Client: The target is a winged helix-turn-helix transcriptional regulator from Streptomycetaceae: MSQSDEIGRSANRDPHPEAGANECRYLQSIHDLRHLLNGEWVWDVFVSLRSGPLQYTGILAAIRERSLENGWPGRNHTYLQDSTLNRTLRRLEEAELVDRLREDSFPYRTTYWLTPPAEQLLAAAMPFVEWAEEHSGLLDRTRRRRGGGRTGL

The starting minibinder is: SRKKKLKKQKVKYKLYQLYRLLENSAEEYKEIVRKMYKLIKEDNFSDTKKEAEKLKRISAKDFSEEAKEVLEELLEVLDEN

Predicted starting complex, target first:
Amino acid sequence: MSQSDEIGRSANRDPHPEAGANECRYLQSIHDLRHLLNGEWVWDVFVSLRSGPLQYTGILAAIRERSLENGWPGRNHTYLQDSTLNRTLRRLEEAELVDRLREDSFPYRTTYWLTPPAEQLLAAAMPFVEWAEEHSGLLDRTRRRRGGGRTGL
Amino acid sequence: SRKKKLKKQKVKYKLYQLYRLLENSAEEYKEIVRKMYKLIKEDNFSDTKKEAEKLKRISAKDFSEEAKEVLEELLEVLDEN
């Protein structure tokens, strides 16, 4: 009957070798960014510093004030602790997204500001924010599913 | 050293101030400021100074008085011992 044609095992060239390399770079970049931007309050710090440099107490107050005014549905914590902000700022400095300068005279306050890479990151995130606004229904449903299964613990 | 770390922080702050003043300026100037930031991150004060001097030469007619002042302050910090 039909056993005469064994299909040759000629190697097919990968039709998309460049596509495979591009996918790996994409995934590596996304994973790196997720790790870089890890932290509940990272973006709150970015937004606080977007308008200019602030001292520590200014950042803390700005974040707390916005959190109280907005409530931020879907968040686990709505009140920023001093220790958490200190850790967040230290990590952002180590990540080269925030710089600081301690005054060399009393009261020795520390001023913080965004680095150029961080400012470029904020600008690059705008299409992401626009996507979220265009898909607000999807995001609302996602928050409701999390809220139904999450109690804040 | 601590003295070098403080100088580096001061340079970074002047670069930030300059970058903000150049927000609506030609991309060429912003690129030079970003280059200086990368150089100072690597403790390359010498090349940072060269780029700051270049920026001063090419921007003479375009910079506001405030931007010129910050650029001069940057050059002063770069000359500290």
């Amino acid at each position: 009957m039909s056993q005469s044609d064994e299909i040759g095992r000629s190697a097919n060239r990968d039709p998309h070798p460049e596509a495979g390399a591009n996918e790996c770079r994409y995934l590596q970049s996304i994973h790196d960014l997720r790790h870089l931007l890890n932290g509940e309050w990272v973006w709150d710090v970015f937004v606080s510093l977007r308008s200019g440099p602030l001292q520590y107490t200014g950042i803390l107050a700005a974040i707390r004030e916005r959190s109280l005014e907005n409530g931020w549905p879907g968040r686990n914590h709505t009140y920023l602790q001093d220790s958490t902000l200190n850790r967040t700022l230290r990590r952002l400095e180590e990540a080269e997204l925030v710089d600081r300068l301690r005054e060399d005279s009393f009261p020795y306050r520390t001023t913080y500001w965004l680095t150029p890479p961080a400012e470029q990151l904020l600008a690059a995130a705008m299409p992401f924010v626009e996507w979220a606004e265009e898909h607000s229904g999807l995001l609302d449903r996602t928050r409701r599913r999390r809220g139904g299964g999450r109690t804040g613990l | 050293s601590r003295k070098k770390k403080l100088k580096k922080q001061k340079v970074k702050y002047k670069l930030y101030q300059l970058y903000r003043l150049l927000e609506n300026s030609a991309e060429e100037y912003k690129e030079i400021v970003r280059k200086m930031y990368k150089l100072i991150k690597e403790d390359n004060f010498s090349d940072t100074k060269k780029e700051a001097e270049k920026l001063k030469r090419i921007s003479a007619k375009d910079f506001s008085e405030e931007a010129k002042e910050v650029l001069e302050e940057l050059l002063e910090v770069l000359d500290e011992n």

Consultant: All structures and binding effects here are computed rather than measured.

Client: Binder Y37 hydrogen-bonds to target D99 and packs against T115 and P116, while binder K41 forms a salt bridge with target E96. Is the Y37->L/K41->V variant predicted to bind more strongly than the starting reference, or more weakly?

Consultant: More weakly, with no reliable pose. Neither replacement can make those polar bonds, which may explain the loss.

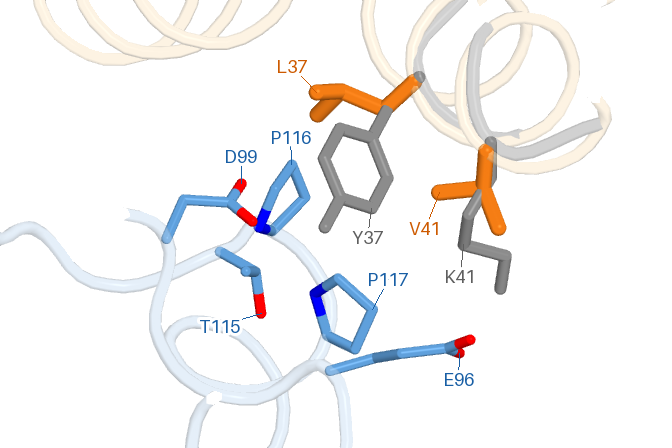
Y37->L/K41->V on the earlier pose near target E96, D99 and P116, with old side chains gray, new ones orange and target residues blue. Throughout, dashed lines are the polar contacts of just the one model drawn; the text follows the consensus of the predictions, so the two can differ.

Client: Binder Y16 rests against target P53 and W113. Evaluate Y16->M/K41->D, which also alters the bridge to target E96.

Consultant: It probably underperforms the reference, and its placement is uncertain. Aspartate could repel target E96, and methionine lacks the ring, but their effects cannot be separated.

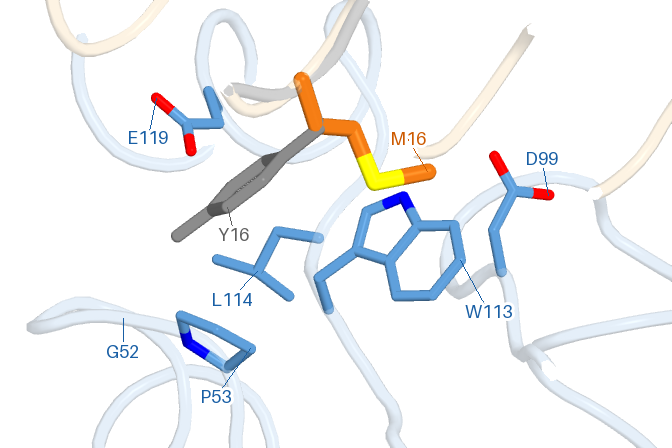
Y16->M on the earlier pose, beside target P53 and W113.

Client: Binder L6 grazes target L101, and binder R20 lightly touches target R50, S51, G52 and E119. Is L6->F/R20->M a predicted gain, loss or neutral?

Consultant: A loss, without a dependable pose. Removing a positive charge near target E119 may matter, as may the added bulk at position 6.

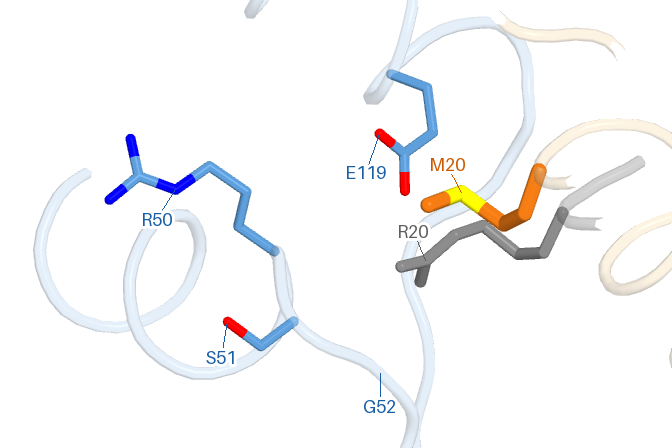
R20->M near target R50, S51, G52 and E119.

Client: Binder Q9 skims target R100, L101, R102 and W113, while binder K12 packs and pairs with target D99. Does Q9->R/K12->Y leave binding unchanged?

Consultant: No, predicted binding goes down, and the pose is unresolved. Plausibly, the new arginine sits poorly near two target arginines, or tyrosine is too bulky beside D99.

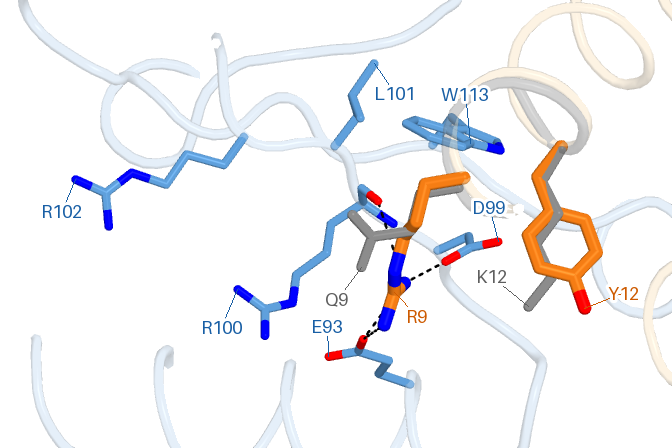
Q9->R/K12->Y near target D99, R100, L101 and R102.

Client: R20->F/Y37->F changes the binder residues near target E119 and D99. Stronger or weaker?

Consultant: Much weaker in the prediction, with no trustworthy pose. Position 37 keeps its ring but loses its hydroxyl, and position 20 loses its charge. Either could be responsible.

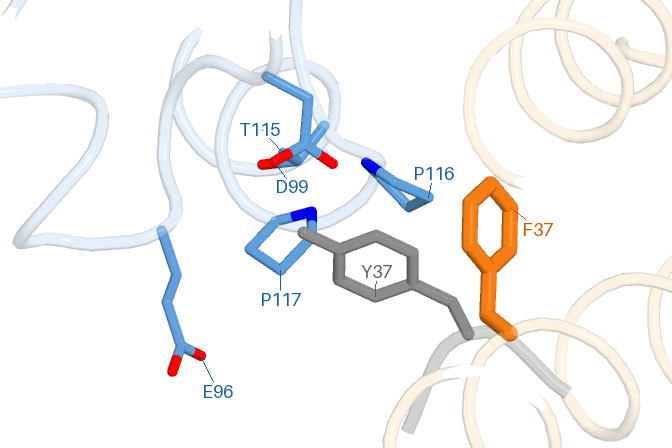
Y37->F near target D99, T115 and P116.

Client: Binder Y19 brushes target E119 and Q120, and binder R34 brushes target P116 and Q120. How does Y19->N/R34->E compare?

Consultant: It probably outperforms the reference by a wide margin, and takes its place. Binder N19 only grazes target E119, and binder E34 only grazes target Q120, so contacts do not explain the gain. Smaller side chains here may let the helices settle better.

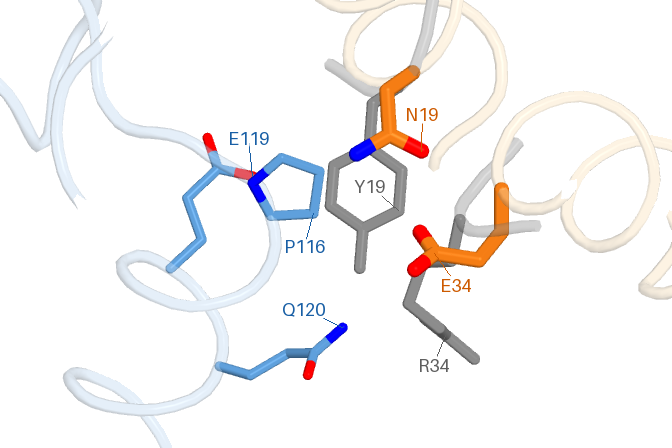
Y19->N/R34->E near target P116, E119 and Q120.

Client: Y16->Q replaces the binder ring lying against target P53 and W113. Gain, loss or neutral?

Consultant: A large predicted loss, leaving the pose in doubt. This single substitution shows that Y16 matters, probably because its broad ring covers proline and tryptophan as a flexible, polar glutamine cannot.

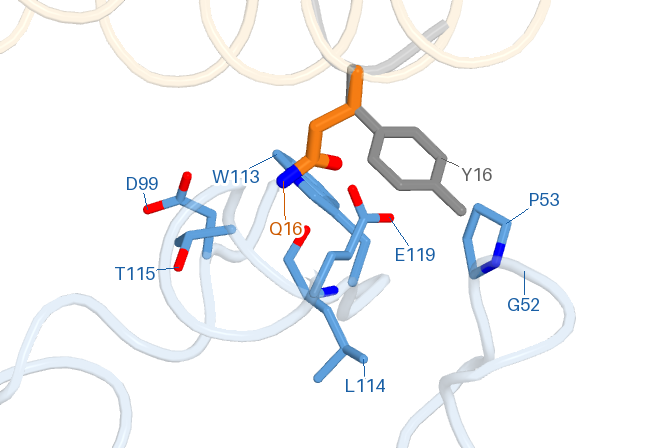
Y16->Q on the earlier pose, beside target P53 and W113.

Client: In this reference, binder Q9 packs against target L101, and binder K12 bridges to target D99. Does Q9->M/K12->E leave binding unchanged?

Consultant: No, computed binding falls sharply, and no clear pose emerges. Glutamate facing target D99 likely turns attraction into repulsion, though methionine may also contribute.

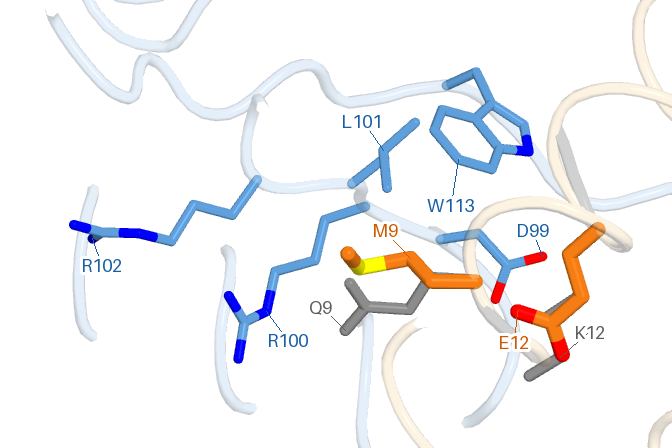
Q9->M/K12->E on the earlier pose, near target D99 and L101.

Client: Binder K10 leans on target L101 and forms a salt bridge with D104; binder Y16 covers target P53 and W113. Is K10->M/Y16->F stronger or weaker?

Consultant: Far weaker, as modelled, and not reliably placed. Keeping a ring at 16 does not protect this variant, but the missing hydroxyl cannot be disentangled from the missing lysine charge.

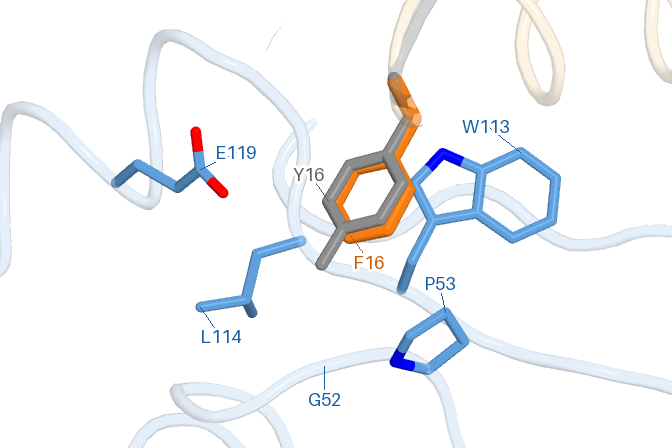
Y16->F on the earlier pose, beside target P53 and W113.

Client: Binder K5 sits near the like-charged target R100, and binder K41 pairs with target E96. Evaluate K5->E/K41->R.

Consultant: It probably outperforms the reference, and both substitutions carry forward. Binder R41 packs against target E96 and bridges to D99, while binder Y37 loses its hydrogen bond to D99. Binder E5 trades one like-charged neighbour for another, target E93. Arginine's reach into the acidic patch is a plausible reason, although neither substitution is isolated.

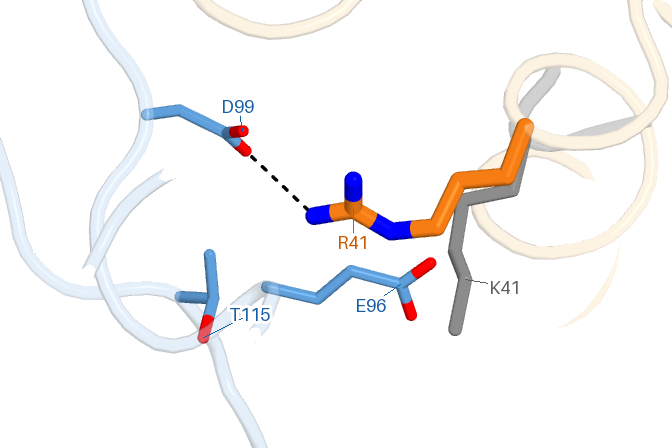
K41->R near target E96, D99 and T115.

Client: Binder Q9 now packs against target R100 and L101 and hydrogen-bonds to the R102 backbone. Binder N19 just touches target P116 and E119. How would you label Q9->E/N19->Y?

Consultant: A predicted loss. Binder E9 keeps the backbone bond and L101 contact but loses the packing on R100. Binder Y19 packs against target P116, binder Y19 and E34 both hydrogen-bond to target Q120, and binder Y37 bonds to target W113. More hydrogen bonds need not make a better design.

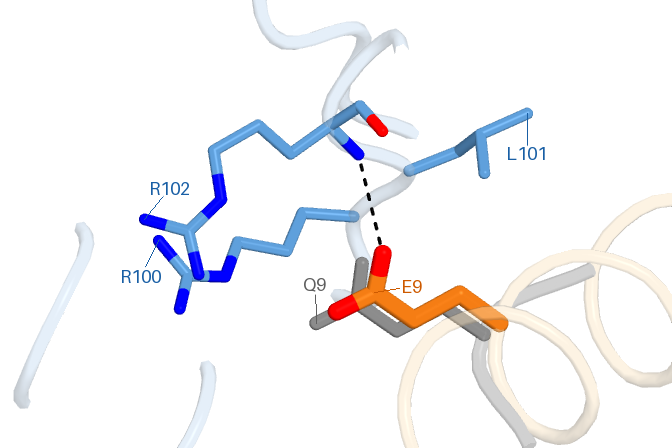
Q9->E beside target R100, L101 and R102.

Client: Does N19->Y alone, at that light contact with target P116 and E119, leave binding unchanged?

Consultant: No, predicted binding goes down. The P116 packing and both bonds to target Q120 reappear, so the contacts do not account for it. Tyrosine suffices for a loss, suggesting that its earlier removal helped and leaving the effect of Q9->E unclear.

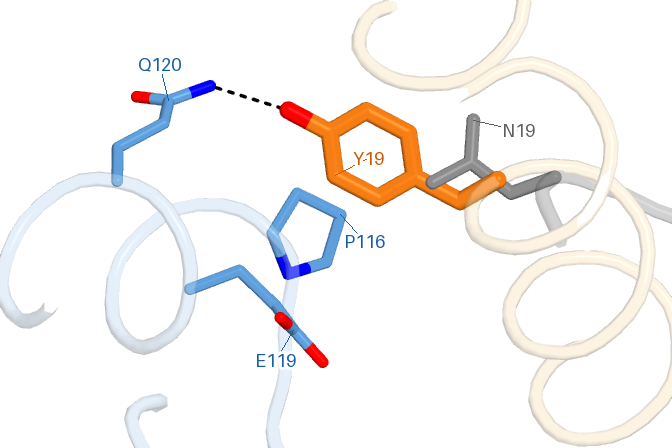
N19->Y near target P116, E119 and Q120.

Client: Binder R20 now bridges to target E119 and hydrogen-bonds to the R50 backbone, while binder Q9 holds the target R102 backbone. Is Q9->A/R20->A stronger or weaker?

Consultant: It is expected to be much weaker. The pose shifts: binder A9 meets target W113, binder A20 has no lasting contact, and binder R41 loses its bridge to target D99. The two long polar side chains probably help hold the first helix in register.

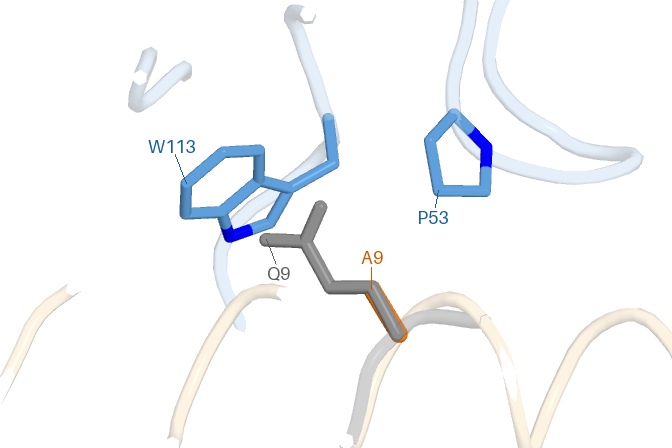
Q9->A near target P53 and W113, with the old binder laid onto the new pose.

Client: Binder K12 packs against target D99 and forms a salt bridge with it. Evaluate K12->L.

Consultant: It probably outperforms the reference, and becomes the new one. Leucine keeps the packing without the charge, and binder R41 gains a bridge to target E96. With R41 already pairing with D99, a compact, helix-friendly side chain may serve better here than a second positive charge.

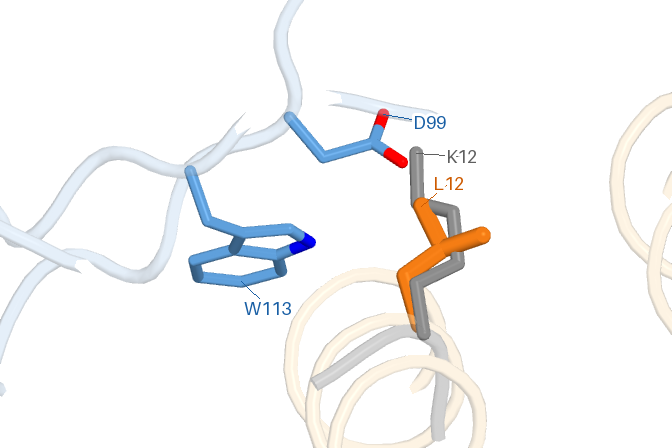
K12->L near target D99 and W113.

Client: Binder R2 lies near the like-charged target R102, and binder Y16 still sits on target P53 and W113. Is R2->A/Y16->M a gain, loss or neutral?

Consultant: A large computed loss. Binder A2 has no steady contact, while binder M16 still packs against both target residues. Since removing a repulsion should do little harm, I suspect methionine is a poor stand-in for the ring, though this pair cannot prove it.

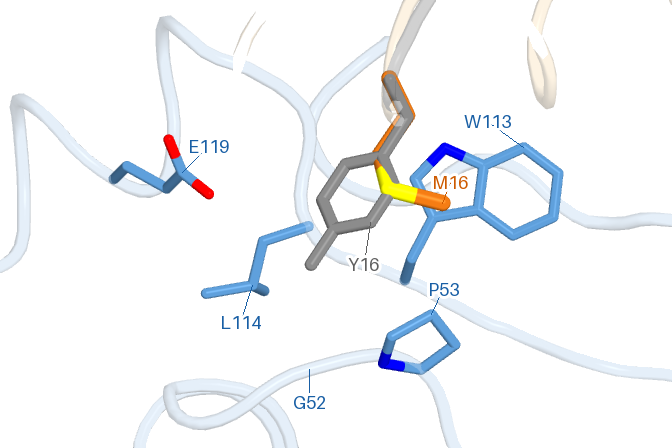
Y16->M beside target P53 and W113.

Client: Q9->M/Y16->W changes the binder's contacts with the target R102 backbone and with P53 and W113. Is binding unchanged?

Consultant: No, predicted binding drops steeply, and the pose becomes unreliable. Methionine cannot make glutamine's hydrogen bond, and tryptophan may be too large for tyrosine's place.

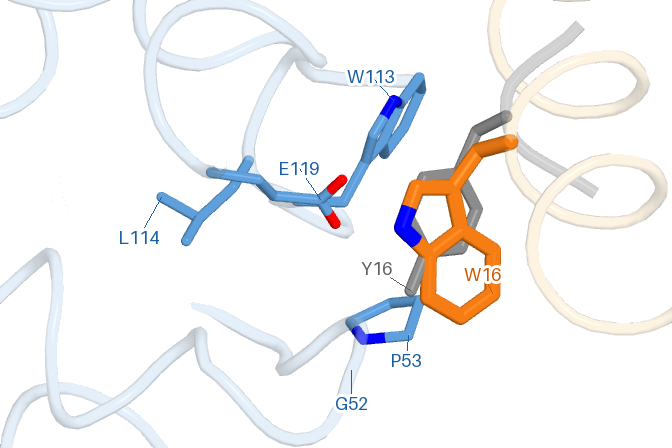
Y16->W beside target P53 and W113.

Client: Binder K10 now only grazes target L101, while binder R41 packs against target E96 and bridges to both E96 and D99. Is K10->Q/R41->K stronger or weaker?

Consultant: Weaker, by prediction. Binder Q10 still grazes target L101, but binder K41 bridges only to D99. Binder L12 loses its packing on target D99, and binder Y37 picks up target P117. Arginine's broad charged group probably spans the two acids better than lysine can.

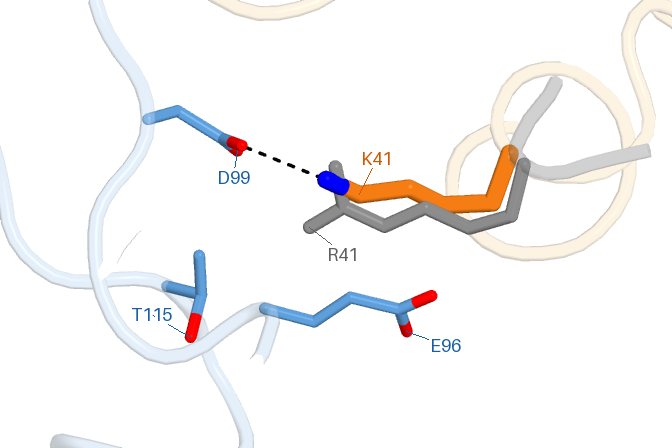
R41->K near target E96, D99 and T115.

Client: Which design is best overall?

Consultant: The one carrying K5->E/K12->L/Y19->N/R34->E/K41->R. It has a confidently modelled interface and is predicted to bind far better than the start: SRKKELKKQKVLYKLYQLNRLLENSAEEYKEIVEKMYKLIREDNFSDTKKEAEKLKRISAKDFSEEAKEVLEELLEVLDEN

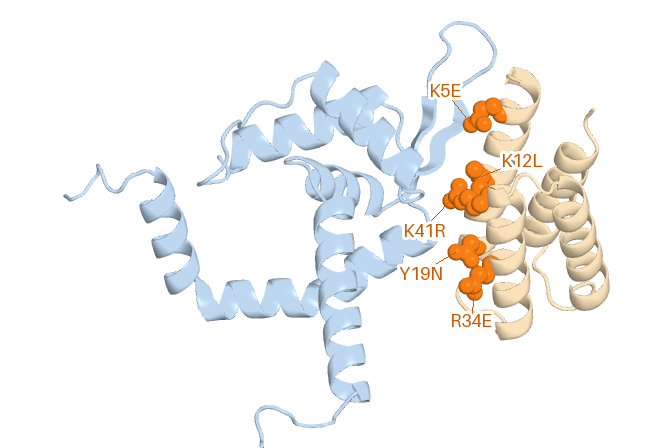
The final complex, with the target pale blue, the binder pale orange and side chains that differ from the start as orange spheres.

Client: What does this target want from a binder?

Consultant: The predictions favor aromatic packing flanked by polar anchors. Binder Y13 and Y16 cover target P53 and W113, with Y13 also reaching L101. Y13 is never varied, but every variant replacing Y16 fares worse.

Around that core, they favor binder Q9 for the target R102 backbone, R20 for target E119, and R41 for target E96 and D99, although that evidence comes from paired substitutions. Leucine suits binder position 12 against target D99, and binder Y37 supplies packing on target P116.

They argue against acidic side chains at binder positions 12 and 41, against stripping the polar groups from 9 and 20, and against tyrosine at 19, where the smaller asparagine does better despite touching less of the target.